The target is the mitochondrial 5-demethoxyubiquinone hydroxylase of a basidiomycete fungus, an enzyme of coenzyme Q biosynthesis.

Target sequence: MIARAKARLLLGARLPVFGRQARTQGKGVTSLASSAYSADDTAPSVEINSASTTAASTPKLGTASTPYLSAHDRLLLSQMLRVDHAGEVAANTIYEAQADVFRRLGDFQTEQLMLEMWVTEKKHLRVVTDILRQHRVTPSKLLPVWSAAGSLLGGVTALLGKEAAMACTEAVETVIGEHYDDQLDHLSSLVDQNDAGSRDTGFPHEGVDPSLPLLSSVIKEFRDDELEHLDTAVEHDAQQAPAHALLSAVVGWGCRAAIQVAGRY

The site of interest combines a helical surface, rich in charged residues, with loops near the target's N-terminus. The binder is a nanobody of 119 residues, numbered sequentially along its chain rather than by an antibody scheme.

Starting nanobody: EVQLVESGGGLVQPGGSLRLSCAASGFTLSVYDMSWVRQAPGKGLEWVSYIYANSSETNYADSVKGRFTISRDNSKNTLYLQMNSLRAEDTASYYCARIRIFTRTADVWGQGTLVTVSS

This is the structural model for those sequences.
């Protein structure tokens, strides 16, 4: 509470340079959280993050949705997931367009970099699509717009050069990563409310939605992947792009506006 | 309700040692970068130390390197600052802060704990 005023005083404060370069974390491990969700409404097998729920217990089978959330909280969750899906559609089209441009220009080194980052976003899109189905969330009505915007942004920034493409990645990943961090706070709140509601039923563990901690783990995995892409963009001279401040502001504002629209439509 | 609560401050003689604690609630401490920041009387905020998410990698301001150690215990959801060889200029209110890594801003602060180094 008092901390909010002091948090604003740290804007522009010198924080240490973050030593997260060359992190190879989680490529094998991240598939465990993702594979806990299935495309069907069948019970998933769950061995997420090896964090023990108890020493000998298995997670509760058959809960791919949130039967114990209030209607209000389920609506908020649906809006979150719709935004995530739209964002991953756009991310896929950005990298696809960037890779295509660099291939046509004969810059195969940069093409390969785009293809490597795109592999991660393909996984994200597949996983979030399955999550939408399991939670019965309708995708954004504006998916063709998000697709077209992504292809345009990716194509134009790649035509402006490697540094502009990396600056695009930096700006997008900053906004999306912040968005995932906000979602983790919201999910933590939902988990806490869900646990409190369970005690009110008079039956231990009844009314708990095990899909909420699972979803939180998946969103953390996506957030950590976006941080890796951000670090890659900075390492490949994103901040040397011509008019970097303007490009970052335009792309960042555009992404924030798109997030607001995608949640509603 | 995201909260940070510092404790362990007090009066200590120069050359002494003190260990500050910061209990986190409403979020998982290991997911975020965390920092200690201090404010001397009548002065601005100065970062002291930093610990990275999902890692034991740390960083320190030059003024405290070799004397202060940041750590965390994820099982207790608690951040620590071990302060050794304390000096009068270390007198300040010490805050722990949660860091939004994508924007490099602190979004949650504790209320602070006062450390006074005086003979």

All the structures and binding effects described here come from computational prediction, and none from an experiment. Each step makes one or two changes to the parent sequence, meaning the best design up to that point. At the outset, the prediction cannot place the nanobody on the target with confidence.

## Step 1: A53S

What happens when A53S adds a hydroxyl group to the binder's CDR2? The predicted effect is negative. Neither the alanine nor the serine version has a dependable placement, so there are no contacts to explain the difference. A53 stays.

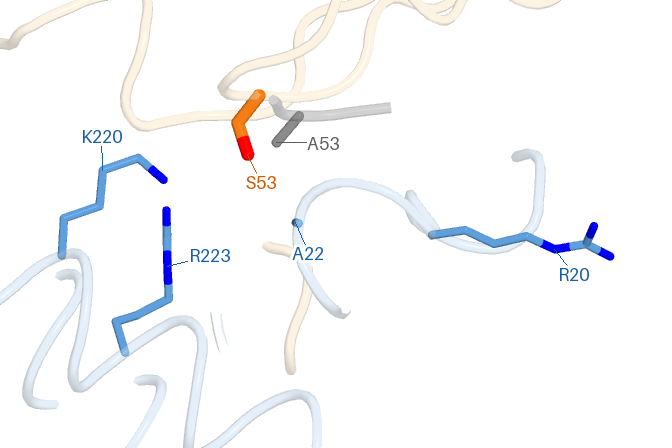
A53S is shown with target residues R20, A22, K220 and R223, the old side chain in gray, the new one in orange and the target's residues in blue. In every panel, a dashed line is a polar contact in that particular model; the text goes by what most predictions agree on, which may be fewer bonds.

## Step 2: Y50K and R104K

How do two lysines fare, Y50K in CDR2 and R104K in CDR3? The variant is inferior by the score. One change trades an aromatic ring for a flexible, charged chain, while the other keeps a positive charge in a different shape. The binding position remains uncertain, so we cannot trace the loss to either, and both are dropped.

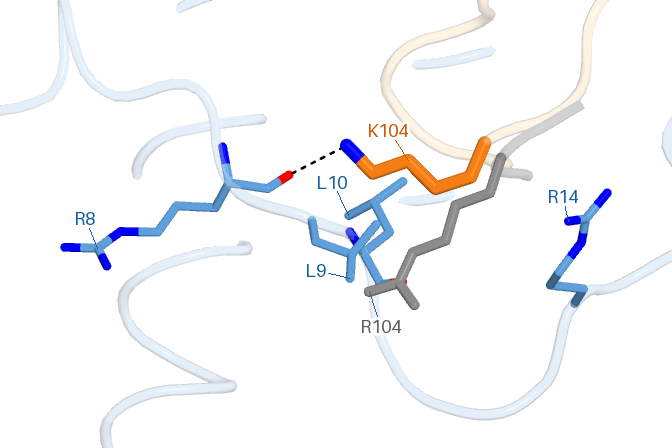
R104K appears with target R8, L9, L10 and R14, with the old binder laid onto the new pose.

## Step 3: N59I and R100H

Suppose N59I makes a CDR2 position hydrophobic while R100H puts a shorter, mostly neutral side chain in CDR3: what follows? A predicted loss. The nanobody still lacks a trustworthy pose, which leaves the cause open, and the parent sequence is unchanged.

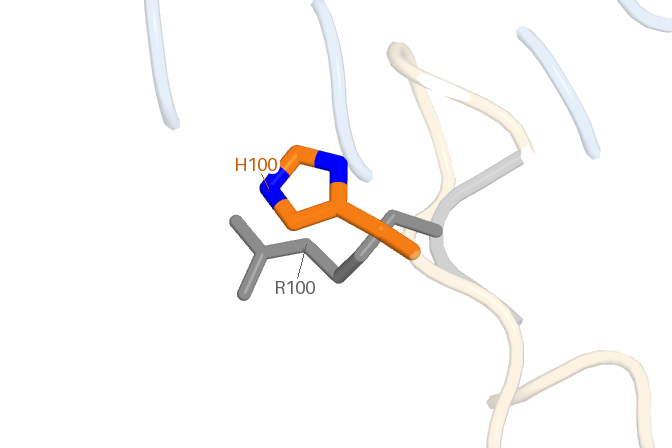
R100H is shown with the old binder laid onto the new pose, and no target residue is near enough to draw.

## Step 4: Y52R and F102N

What comes of exchanging two aromatic rings for polar groups, through Y52R in CDR2 and F102N in CDR3? The modelled interaction gets weaker. Aromatic rings often supply buried surface at antibody interfaces, but with neither version reliably docked we cannot tell whether that matters here. Y52 and F102 remain.

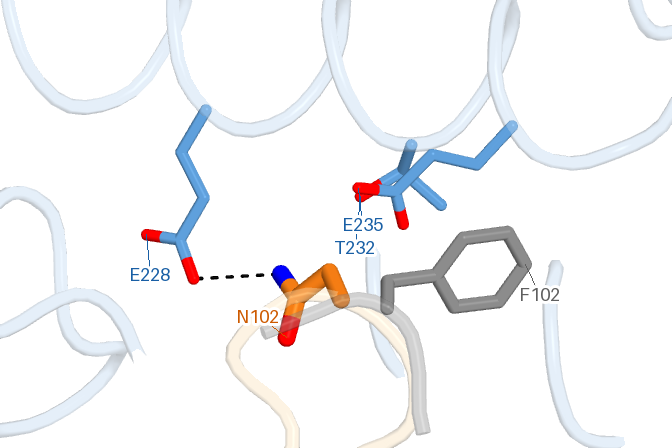
F102N appears with target E228, T232 and E235, with the old binder superimposed on the new pose.

## Step 5: R104G and V108S

How does the design respond to smaller residues in CDR3, R104G and V108S? Its predicted binding declines. Glycine frees the backbone and serine gives up hydrophobic bulk, but the placement is again too uncertain to support an explanation. The starting nanobody is still the parent sequence.

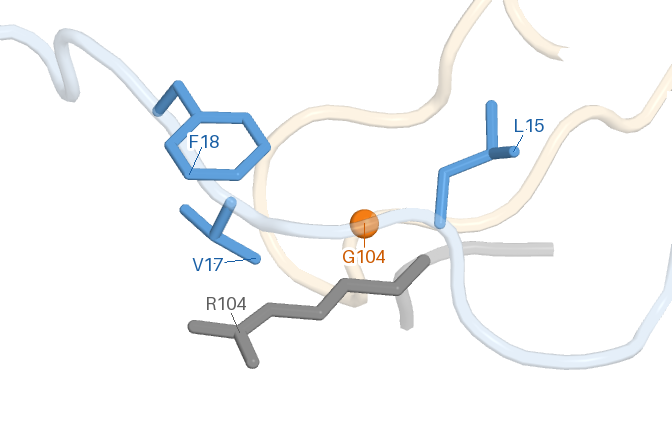
R104G is shown with target L15, V17 and F18.

## Step 6: I101A

And if I101A trims a CDR3 isoleucine to a methyl group? The result is a predicted gain. The nanobody now takes up a well-defined position, with A101 resting against L227 on a target helix.

One reading is that the space beside this leucine accepts a small hydrophobic group more easily than a branched one. That is an inference, since we have no reliable view of where the isoleucine sits. I101A enters the parent sequence.

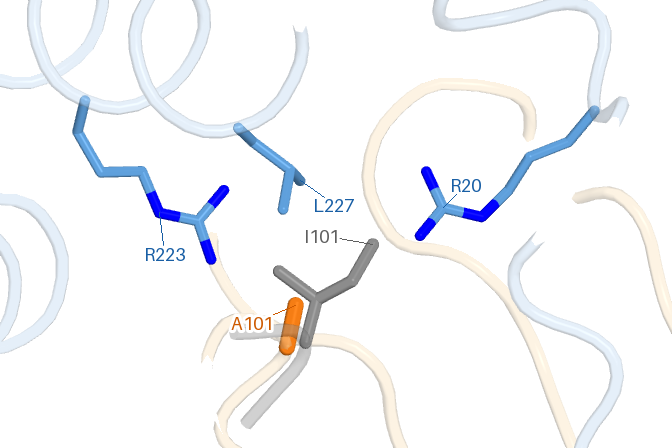
I101A is shown with target R20, R223 and L227.

## Step 7: Y32F

What is the effect of Y32F, which removes a single hydroxyl from CDR1? The modelled interaction gets stronger. The binder's Y32 lies against target D181 and hydrogen bonds both to that residue's backbone and to target D185. F32 keeps the packing on D181 and gives up the bonds.

The contacts alone do not explain the gain. Possibly the ring does the useful work, while the hydroxyl's bonds fail to repay the cost of stripping water from the polar groups involved. F32 is carried forward.

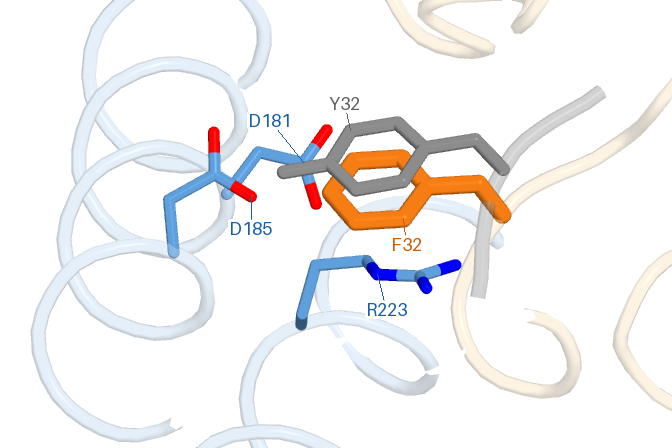
Y32F is shown with target D181, D185 and R223.

## Step 8: N59V and R100E

What do we get from N59V in CDR2 together with a charge reversal in CDR3, R100E? A large predicted loss. In the parent sequence, N59 touches target F18, while R100 lies along target E178, hydrogen bonds to its backbone and forms salt bridges with E178, D181 and D182. The variant no longer docks convincingly.

Glutamate would face a cluster of like charges, so repulsion is a plausible cause, although we cannot separate it from the effect of N59V. Neither change is kept.

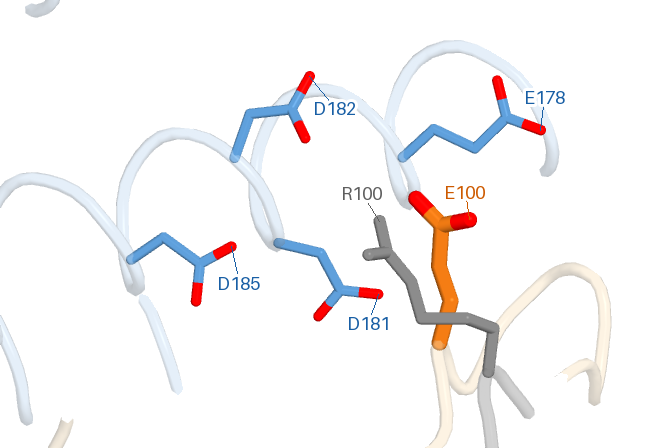
R100E is shown with target E178, D181, D182 and D185.

## Step 9: N54Q

Does it matter if N54Q lengthens an amide side chain in CDR2 by one carbon? The predicted effect is about neutral. The binder's N54 hydrogen bonds to target K220 and D224, whereas Q54 bonds to target Q25 and D224. Exchanging one polar partner for another appears to be an even trade, and the parent sequence retains N54.

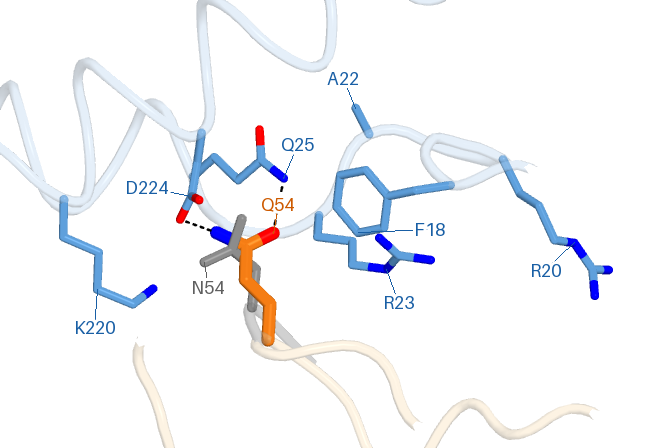
N54Q is shown among target F18, R20, A22, R23, Q25, K220 and D224.

## Step 10: R100G and F102M

Where do R100G and F102M, both in CDR3, leave the design? Far inferior by the score, and without a credible pose. Glycine removes the side chain that pairs with the target's acidic cluster. Methionine replaces a ring that nestles among target E173, T174, G177, R223, E226, L227 and L230.

A flexible chain may fill that space less well than a flat ring, but either change could account for the loss. Both are discarded.

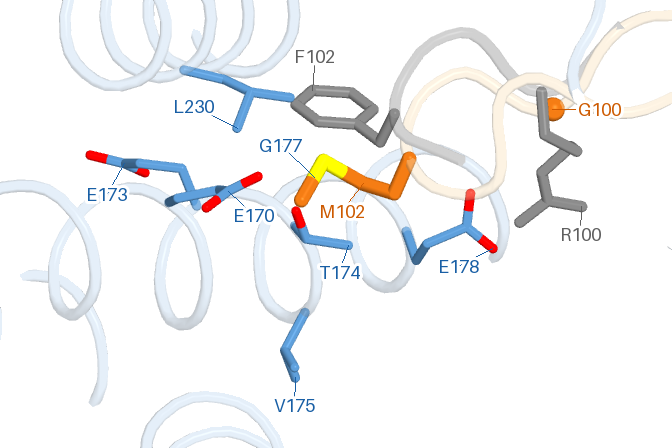
F102M and R100G appear with target E170, E173, T174, V175, G177, E178 and L230, with the variant laid onto the earlier design's pose.

## Step 11: F102Y

What about F102Y alone, which keeps the CDR3 ring and adds a hydroxyl? The predicted effect is strongly negative. Where F102 fits between the target's E173 to G177 stretch and its R223 to L230 stretch, the tyrosine version cannot be placed with any assurance.

Here a single change is responsible. The likely reason is that the pocket has no room for an extra oxygen, or buries it without a suitable partner. Charged residues line this pocket, but their carbon stems can still offer a nonpolar wall. F102 stays.

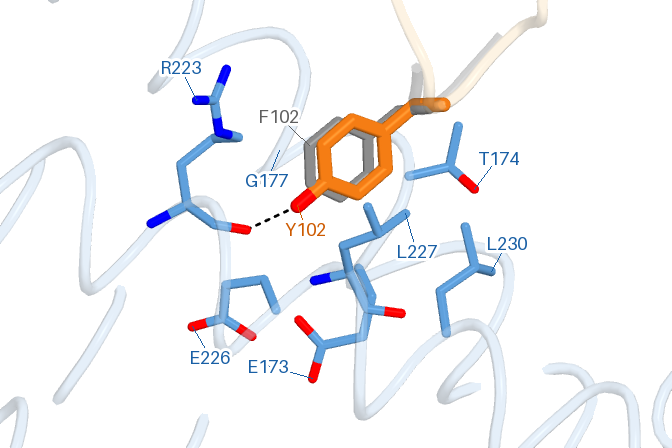
F102Y is shown with target E173, T174, G177, R223, E226, L227 and L230.

## Step 12: V31E and F32R

How does CDR1 take a pair of opposite charges, V31E and F32R? The modelled interaction weakens. Like V31, E31 touches target K220 and hydrogen bonds through its backbone to target R223. It adds a salt bridge to K220 but loses contact with target L184. R32 keeps the packing on target D181, bonds to its backbone and forms salt bridges with D181 and D185, yet it also comes close to the positive R223.

Meanwhile the nanobody moves, parting binder L45 from target L10 and breaking the salt bridge between binder R100 and target D181. Repulsion and the cost of burying charges may outweigh the new pairings. The parent sequence keeps V31 and F32.

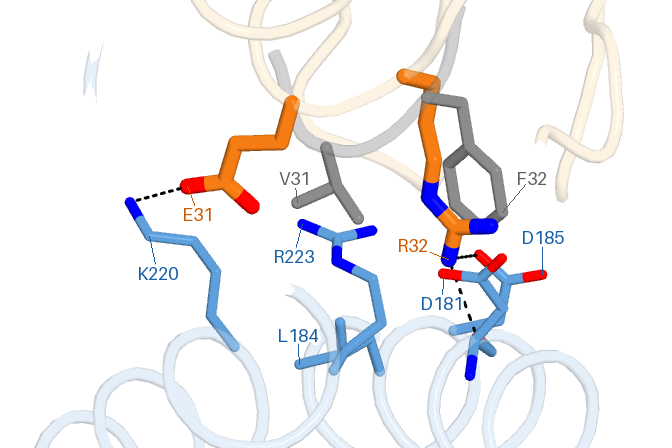
F32R and V31E are shown with target D181, L184, D185, K220 and R223.

## Step 13: L29F and V31A

What if one CDR1 residue grows and another shrinks, through L29F and V31A? This variant is superior by the score. Neither leucine nor phenylalanine at position 29 makes lasting contact with the target. A31 lets go of target L184 but preserves the packing on K220 and the backbone hydrogen bond to R223.

The pose adjusts, and binder R100 again loses its salt bridge to target D181, so that loss need not bring a design down. The contacts offer no clear reason for the gain: F29 might reshape the loop from within, or A31 might ease the fit. Both changes are carried forward.

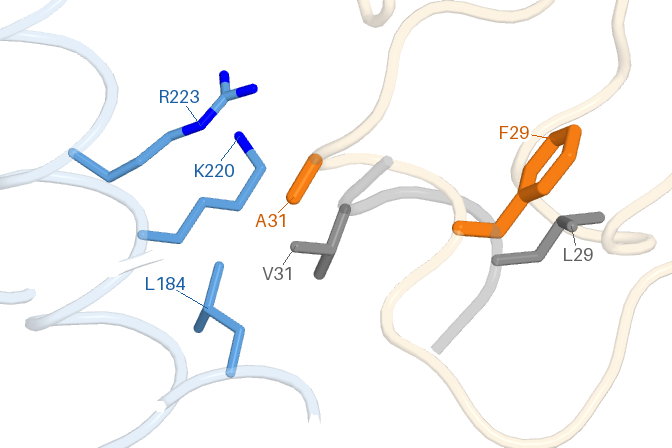
V31A and L29F are shown with target L184, K220 and R223.

## Step 14: T28L and R104L

What do two leucines do, T28L in CDR1 and R104L in CDR3? Their predicted effect is positive. T28 only grazes target L184, S188 and S216, whereas L28 settles against target K220, whose long carbon chain can suit a hydrophobic neighbor. R104 sits near the like charge of target R20, and L104 instead leans on target F18. As the nanobody repositions, its R100 regains the salt bridge with target D181.

Better packing and relief from repulsion are both reasonable explanations, though neither change is tested alone. R104G also removes the charge in step 5, where the variant loses, but it adds no packing and comes with another change on an undocked parent. Both leucines are kept.

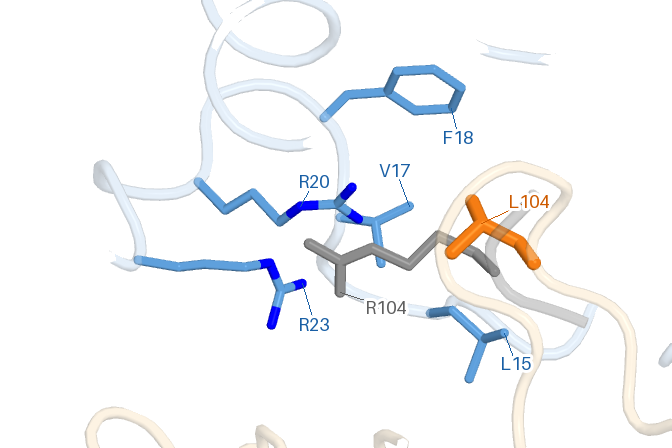
R104L is shown with target L15, V17, F18, R20 and R23.

## The resulting design

The best design overall comes from step 14 and carries T28L, L29F, V31A, Y32F, I101A and R104L. It is far superior to the start by the score, and its interface is predicted with confidence.

Final sequence: EVQLVESGGGLVQPGGSLRLSCAASGFLFSAFDMSWVRQAPGKGLEWVSYIYANSSETNYADSVKGRFTISRDNSKNTLYLQMNSLRAEDTASYYCARIRAFTLTADVWGQGTLVTVSS

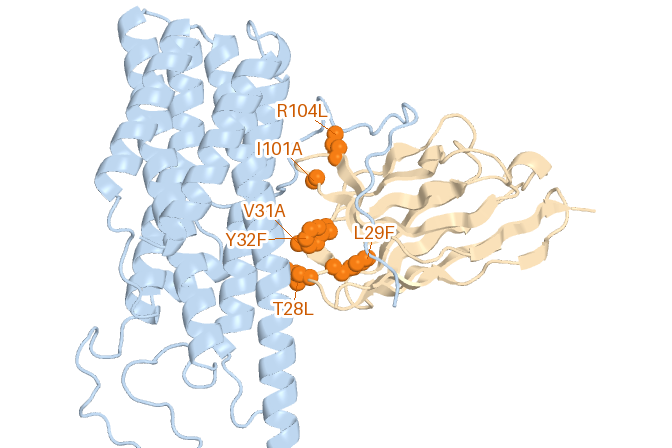
The whole final complex is shown with the target in pale blue, the binder in pale orange and the side chains that differ from the start as orange spheres.

## What does this target want from a binder?

The predictions favor an interface centered on CDR3. The clearest preference is for phenylalanine at binder position 102, in the helical pocket around target T174, G177, L227 and L230. Arginine at 100 complements target E178, D181 and D182, although its replacements are only tested alongside other changes. A small alanine at 101 suits target L227, and leucine at 104 appears to suit target F18. In CDR1, the favored combination is nonpolar: L28 and A31 against target K220, F32 against target D181, and F29 with no steady contact of its own.

Other contacts complete the modelled interface without being tested individually. Binder R98 pairs with target D185, binder D33 pairs with target R23, and binder T103 hydrogen bonds to target E178. The binder's aromatic W47, Y50, Y52 and W109 meet the target's loop residues P16, L15, R23 and A7, respectively.

The predictions argue against tyrosine at 102 and, less sharply, against tyrosine at 32 and isoleucine at 101. They also disfavor the variants that give up R100 or charge positions 31 and 32 together. Charged as this site is, extra salt bridges do not ensure a predicted gain, and the favored design keeps its arginines at the acidic cluster while surrounding them with nonpolar side chains of fitting size.